Designing a minibinder against a Chloroflexota phosphotriesterase-related protein

A phenylalanine sits on a helix of the target, a phosphotriesterase-related protein from Chloroflexota, with a lysine on one side of it and a glutamate on the other. Its nonpolar ring stands out in a stretch of chain otherwise rich in charged and hydrogen-bonding groups. The binder was a helical protein of 65 residues, and each round applied one or two substitutions to the current lead, the best design up to that point. All structures and outcomes here came from computed predictions of the interface, and no affinity was measured.

Target sequence: MSEIITVNGPIKPEELGFTITHEHIFIDLTRQGPGRNRVLDDFELAYTELMYYKNAGGISLIDQTTGGLRGGIAEGALRDLRTNKHALEIREISRQTGLNIILGAGWYREPFYPPHLNRNSTNQIADDLINDIKIGIDGTDVKAGILGEIGSDTTWISPVEERVFRAVARAQLHTGLTIATHTGGLNVGIDQLDILEQEGVDLNRVIIGHAHSYNNHEYHLEIIKRGAYVQFDRLGTTNKFEHDTWIKLIFQIIDKGHIGHLLFSQDVCLRSDYVGYGGNGYAHILTKLKYELLDIGMTEDQFKQITVDNPRRALIGDK

Starting binder sequence: MRTTWTMAEVEQYIDELDLSADNGGLRDALLELAEELLAFLARNPDDPRAERFRRRLEALIARVR

A model of the two together, with the target as the first chain:
């Protein structure tokens, strides 16, 4: 059955609408370093920021927050990396905002892994992910709708990260969901595609996340040739060099006839990404960026293809 | 290919390039823009900021190569 699984249950693909494909609503990045900027845990702030997106005409978003990022009530490092509070809060904020939220299942990247991933077999990890999809995340009845984001930390894939990627591939083959990745540097997305293809994943079911972070058109063409999506997911950047570099790459991909492989997002994950803290927030693509792109030659139909049609195709596996 | 900027834009790009200099994934784009800005500054030698901006760009290029 062709349905998209949201935190509030299934929707028809045509109900997806405008979608930002790589975001975080609640997230704890403090394993990268200390500070409140690395924590999104305030429901009222998140609600305010998401309502900017909703009120601008936003309809759906994919929350890519996976195991290791969901914030635990832990005493001491690395305790309790999974908690049912995260999934329940995501469902509640979906209800209050009226946004469709697709929540991810998986494991982020090695520095965020709990020790048990080093001991578990690939199939044990896969079974846990299948449970998150079919039954519910972290002991709740909130079902995951995407396998993502699944990460590699650096410019190669570590042994335990490879085990997680293979587990995710097996969960994908069992459930039919789409895989979305995190790439840590350079062209590591190609290594991710290699592992997934070896496990038998059809690569048109794969979204390479942070693909923009390596400014290399031939890398992006290789991802596309393999059948996968190239996601530009930091488009809310306030750094003008980054912005202009990524816009140039986007137009290069469109000019080569590959617009059907593009996805856009902001990757809101820090307090400084919020409008209230001087960032561009969740509504940036739909508002400021849209009109900038139109002014420099993108058509309304091209923008709609990237932000409406492509997310729907990616989530349901339609070519 | 962009060939003209304001001097305020040149300064902004130099500042943003400094912030991005350690990102290896952006290295080639950084070097390309830095060379374009240097070419622009060479065509505008009379601006009193041009020599200072040229020196910053050359130092940045040396840092990332």

1. The first round changed binder tyrosine 13 to asparagine in helix 1 and leucine 26 to lysine in helix 2. The starting design could not be placed reliably on the target, so neither residue had known partners. Together, the substitutions were predicted to destabilize the complex, and they were dropped. The variant's placement was also uncertain. Trading an aromatic ring and an aliphatic side chain for polar groups may have removed useful nonpolar surface, but the two effects could not be separated.

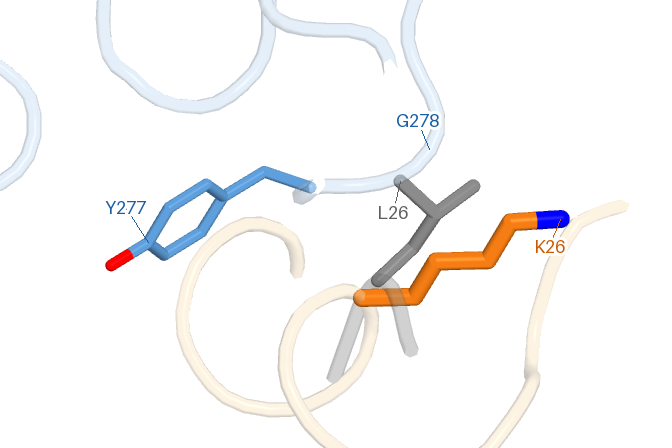
Leucine 26 to lysine near target Tyr277 and Gly278, with the old binder laid onto the new pose, the old side chain in gray, the new one in orange and target residues in blue. These views use one predicted model apiece and draw its polar contacts as dashes; the text counts only contacts that most of the models share.

2. Binder glycine 25, a helix 2 residue with no established contacts, was changed to aspartate. The prediction was a less stable complex, so the starting design remained the current lead. No dependable pose emerged to explain this. Glycine allows close approaches and backbone angles that other residues resist, and a charged side chain may have interfered with either.

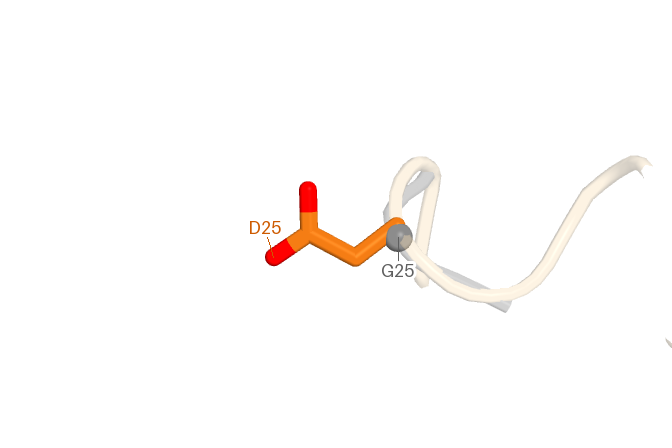
Glycine 25 to aspartate, with the old binder laid onto the new pose and no target residue near enough to draw.

3. Two substitutions came together in binder helix 1, tyrosine 13 to leucine and serine 20 to histidine. What the original residues touched was unresolved. The pair was predicted to destabilize the complex and was set aside. One change removed an aromatic ring and its hydroxyl, while the other put a ring in place of a small polar group. Without a trustworthy pose, neither could be singled out.

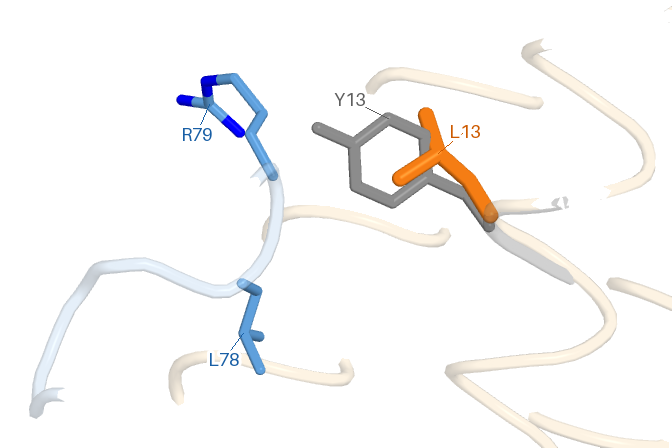
Tyrosine 13 to leucine near target Leu78 and Arg79, with the old binder superimposed on the new pose.

4. This round changed glutamine 12 to tyrosine in binder helix 1, where the amide had no identifiable partner. Tyrosine was predicted to destabilize the complex, and glutamine stayed. The added aromatic surface did not settle the binder into a clear position, so no contacts accounted for the result.

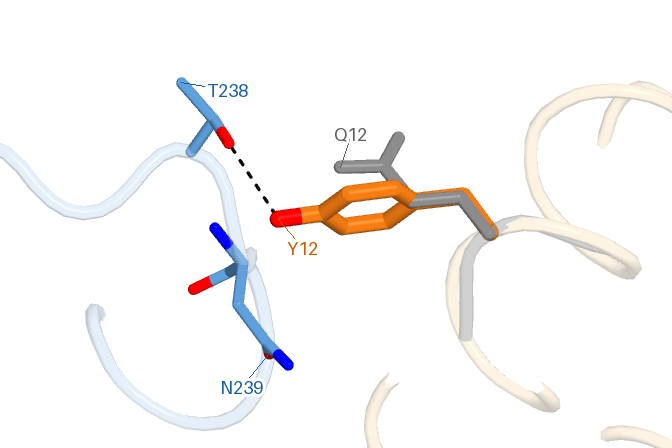
Glutamine 12 to tyrosine near target Thr238 and Asn239, with the old binder laid onto the new pose.

5. In binder helix 2, leucine 30 was changed to alanine, again with no reliable picture of its contacts. The substitution destabilized the modelled complex and was not kept. The variant's pose remained doubtful. Alanine suits a helix well, so the loss of nonpolar bulk, either within the binder or against the target, seemed a likelier cause than a poorer tendency to form a helix.

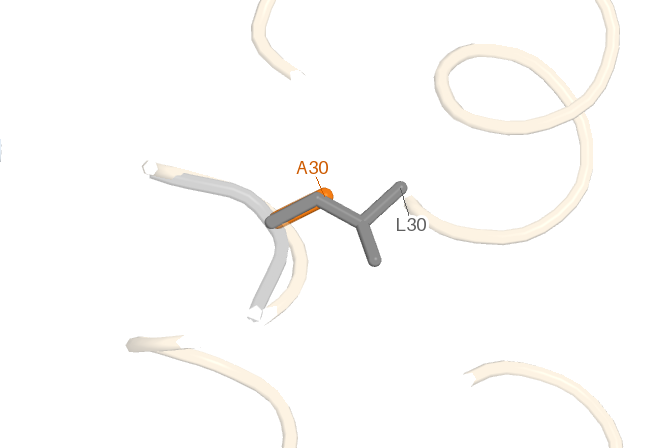
Leucine 30 to alanine, with the old binder superimposed on the new pose and no target residue within drawing range.

6. Binder serine 20, in helix 1 and without assigned partners, was changed to alanine. This was predicted to destabilize the complex, so serine was retained. The variant could not be placed with confidence either. Because the two side chains differ only by a hydroxyl, the result suggested that this group was useful, perhaps for hydrogen bonding.

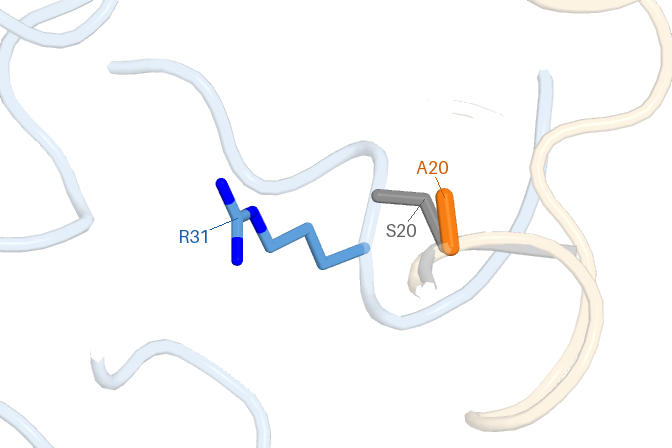
Serine 20 to alanine near target Arg31, with the old binder laid onto the new pose.

7. The next substitution was glutamine 12 to glutamate in binder helix 1, at a position whose contacts were still unknown. Destabilization of the complex was predicted, and the starting design stayed in the lead. Glutamate has nearly the shape of glutamine, which pointed to the added negative charge as the cause, although no reliable pose showed a particular repulsion.

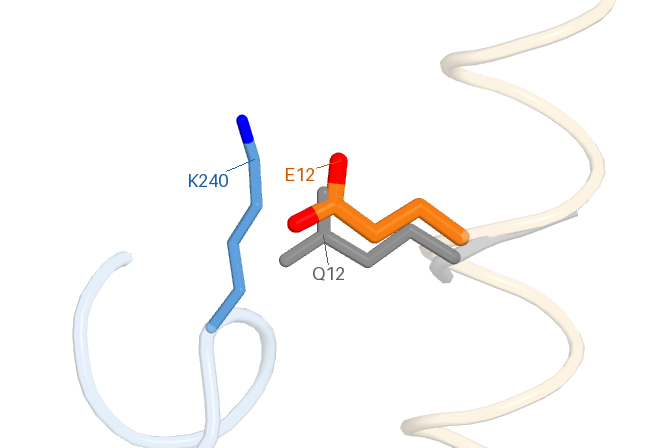
Glutamine 12 to glutamate, shown with target Lys240.

8. Binder glutamate 16, a helix 1 residue with no defined partners, was changed to aspartate. The substitution was predicted to stabilize the complex greatly, and the variant became the current lead. The binder now had a credible pose, in which Asp16 rested against target Asn239 and Lys240. It made one hydrogen bond through its own backbone to Asn239 and another to the backbone of Lys240. The charge was unchanged and the side chain was one methylene shorter, so the likely explanation was reach: aspartate could meet the target's backbone while letting the helix sit close.

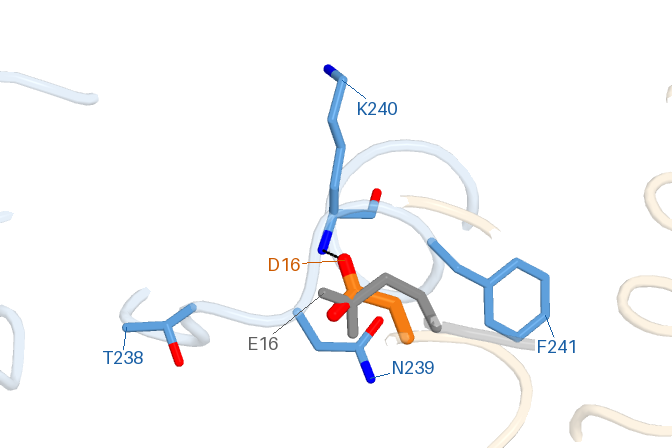
Glutamate 16 to aspartate, shown with target Thr238, Asn239, Lys240 and Phe241.

9. This round combined aspartate 16 to leucine in binder helix 1 with leucine 33 to valine in helix 2. Asp16 had been hydrogen-bonded to target Asn239 and Lys240, while Leu33 had only grazed target Phe241. A large destabilization of the complex was predicted, and both substitutions were discarded. The binder no longer had a dependable placement. Leucine cannot form side-chain hydrogen bonds, which made position 16 a plausible cause, but the shorter valine, which is less suited to helices, may also have contributed.

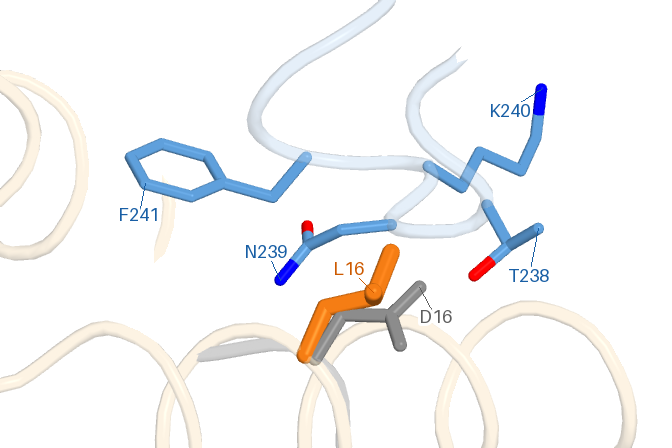
Aspartate 16 to leucine beside target Thr238, Asn239, Lys240 and Phe241, with the variant laid onto the earlier design's pose.

10. Binder leucine 30, which lay against target Phe241 from helix 2, was changed to isoleucine. The change was predicted to stabilize the complex, so Ile30 joined Asp16 in the current lead. Isoleucine touched the same phenylalanine, and the contacts alone did not explain the gain. Taken with the alanine result in round 5, it suggested that this position needed nonpolar bulk and that branching nearer the backbone gave a better fit.

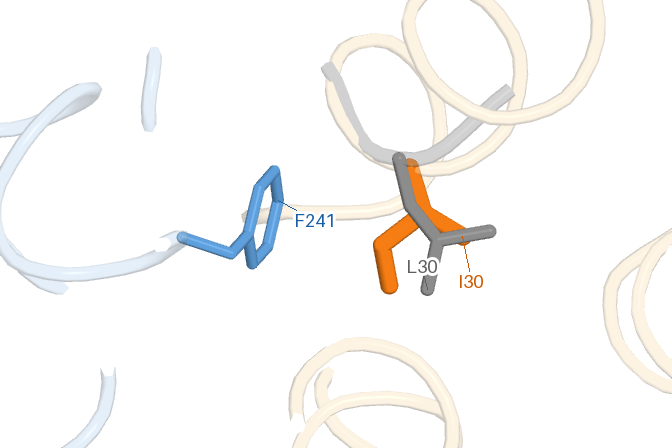
Leucine 30 to isoleucine, shown with target Phe241.

11. In binder helix 1, serine 20 was changed to methionine. The serine had formed hydrogen bonds with target Asn239 and Glu242 while touching Phe241. Methionine was predicted to destabilize the complex severely and was not carried forward. The variant had no well-defined pose. A long nonpolar side chain could not replace the hydroxyl's bonds and probably crowded the site as well. The earlier alanine result suggested that small size alone was not enough here.

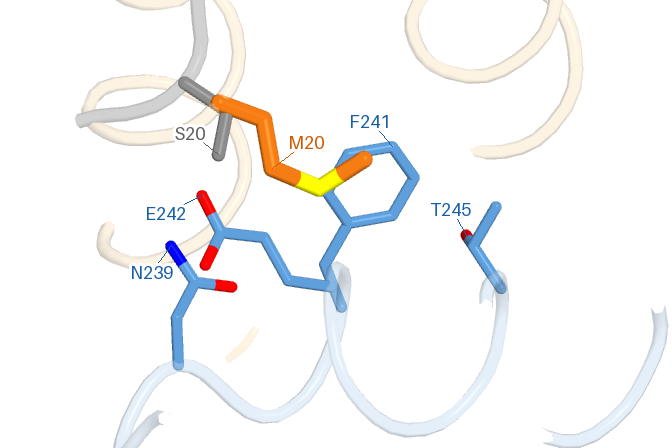
Serine 20 to methionine beside target Asn239, Phe241, Glu242 and Thr245, with the variant laid onto the earlier design's pose.

12. Binder helix 1 received two substitutions, leucine 17 to methionine and leucine 19 to glutamate. Leu17 had leaned on target Phe241, and Leu19 had just brushed target Asn239. The pair was predicted to stabilize the complex, and both entered the current lead. Met17 kept the contact with Phe241, and Glu19 formed a hydrogen bond to Asn239. In the binder's loop, Asn23 also gained a hydrogen bond to the backbone of target Ser213. A flexible methionine may have fitted the ring better, and the new polar contacts may have helped, but the gain could be assigned only to the pair.

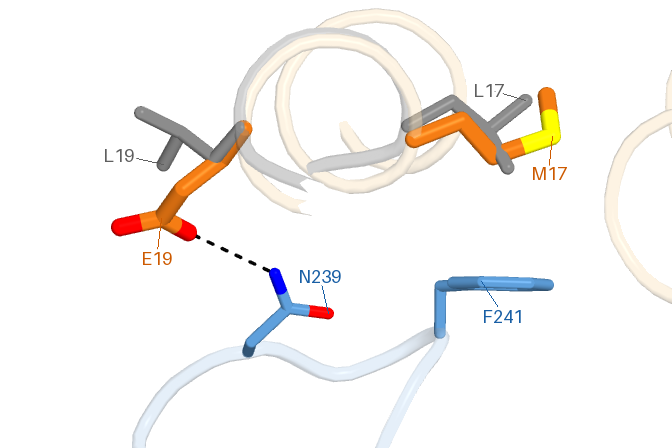
Leucine 17 to methionine and leucine 19 to glutamate, shown with target Asn239 and Phe241.

13. This round changed aspartate 16 to glutamine and serine 20 to histidine, both in binder helix 1. Asp16 had bonded to target Asn239 and the Lys240 backbone, and Ser20 had bonded to Asn239 and Glu242 while touching Phe241. The complex was predicted to be strongly destabilized, and the current lead stood. Gln16 made hydrogen bonds to the backbone of Lys240 and Phe241, and His20 kept one to Glu242, but both positions lost their bonds to Asn239. Binder Asn23 also let go of target Ser213. Elsewhere, binder Glu32 gained a salt bridge with target Lys248, while binder Arg2 came near the like charge of target Lys240. The larger side chains probably shifted the binder into an arrangement whose new contacts did not repay the losses.

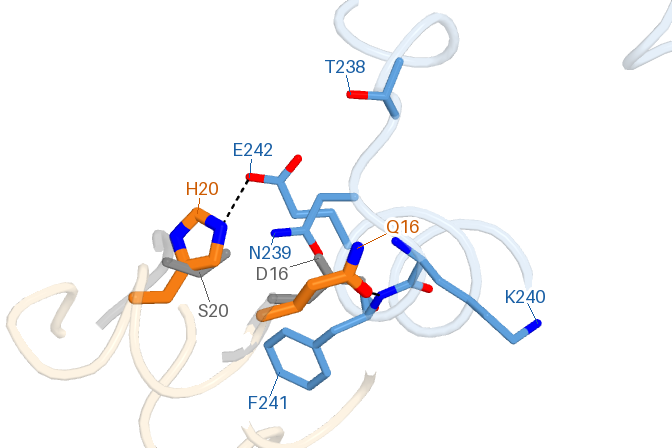
Aspartate 16 to glutamine and serine 20 to histidine, shown with target Thr238, Asn239, Lys240, Phe241 and Glu242.

14. Binder glutamate 19, hydrogen-bonded from helix 1 to target Asn239, was changed to alanine. The predicted stability of the complex was essentially unchanged, and the current lead kept Glu19. Alanine made only a glancing contact with Asn239, so the lost bond seemed to be worth little, as is common where water can compete. The gain in round 12 may therefore have come from Met17 or from removing Leu19, though no variant separated these possibilities.

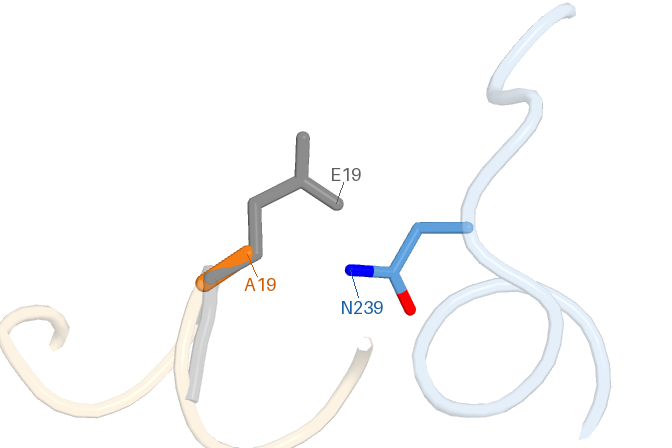
Glutamate 19 to alanine, shown with target Asn239.

15. In binder helix 2, leucine 26 was changed to asparagine. The leucine had sat against target Phe241. The substitution was predicted to destabilize the complex by a wide margin and was rejected. Asn26 touched target Asn215 instead of the ring, and hydrogen bonds disappeared between binder Ser20 and target Asn239, between binder Asn23 and the target Ser213 backbone, and between the backbones of binder Gly25 and target Asn215. The leucine's nonpolar contact had probably held this part of the binder where those bonds could form.

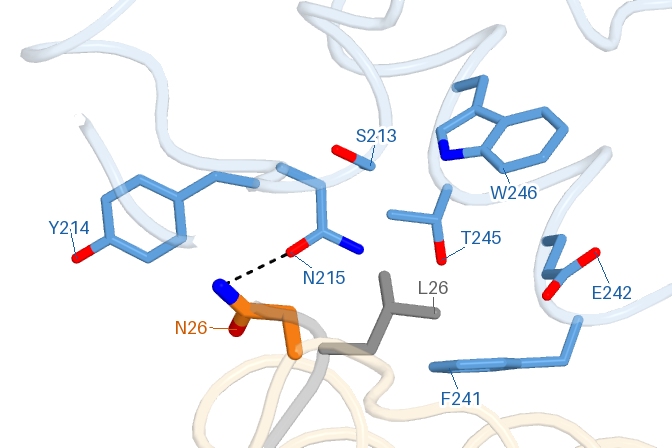
Leucine 26 to asparagine, shown with target residues including Ser213, Tyr214, Asn215, Phe241 and Trp246.

The best design overall was the lead from round 12, which was predicted to form a far more stable complex than the start, with a confidently modelled interface. It carried glutamate 16 to aspartate, leucine 17 to methionine, leucine 19 to glutamate and leucine 30 to isoleucine.

Final binder sequence: MRTTWTMAEVEQYIDDMDESADNGGLRDAILELAEELLAFLARNPDDPRAERFRRRLEALIARVR

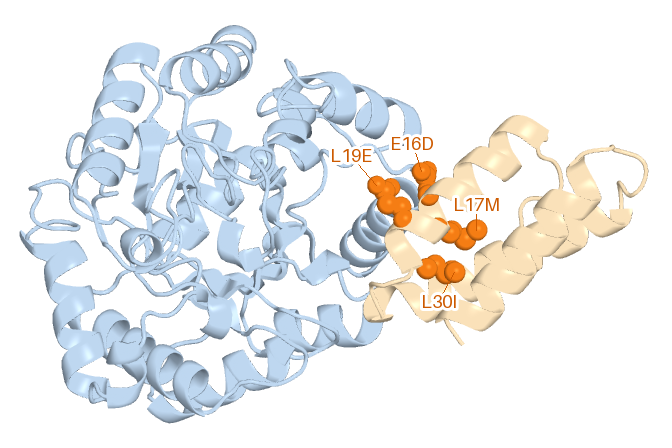
The whole final complex, with the target in pale blue, the binder in pale orange and the side chains that differ from the start as orange spheres.

Against this target, the predictions favored a binder that surrounded Phe241 with largely nonpolar side chains: Tyr13 and Met17 from helix 1, and Leu26, Ala29, Ile30 and Leu33 from helix 2. Leucine was much preferred to asparagine at position 26, and at position 30 isoleucine did better than leucine, which did better than alanine. Binder Tyr13 also lay against target Lys240 and Asp244 and hydrogen-bonded to the latter. That argued for both its ring and its hydroxyl, although it was never substituted alone.

Around this core, the predictions favored short, well-placed binder residues. Asp16 met target Asn239 and the Lys240 backbone, and the small, polar Ser20 bridged target Asn239 and Glu242. Binder Asn23 and Gly25 reached the target's backbone at Ser213 and Asn215, respectively. Position 19 accepted either glutamate or alanine. The choices to avoid, by these predictions, were longer or nonpolar side chains at binder position 16, added bulk or a missing hydroxyl at 20, aspartate at 25, a polar residue at 26 and a small one at 30. Tyrosine and glutamate at position 12 were also disfavored, though no reliable contacts showed why.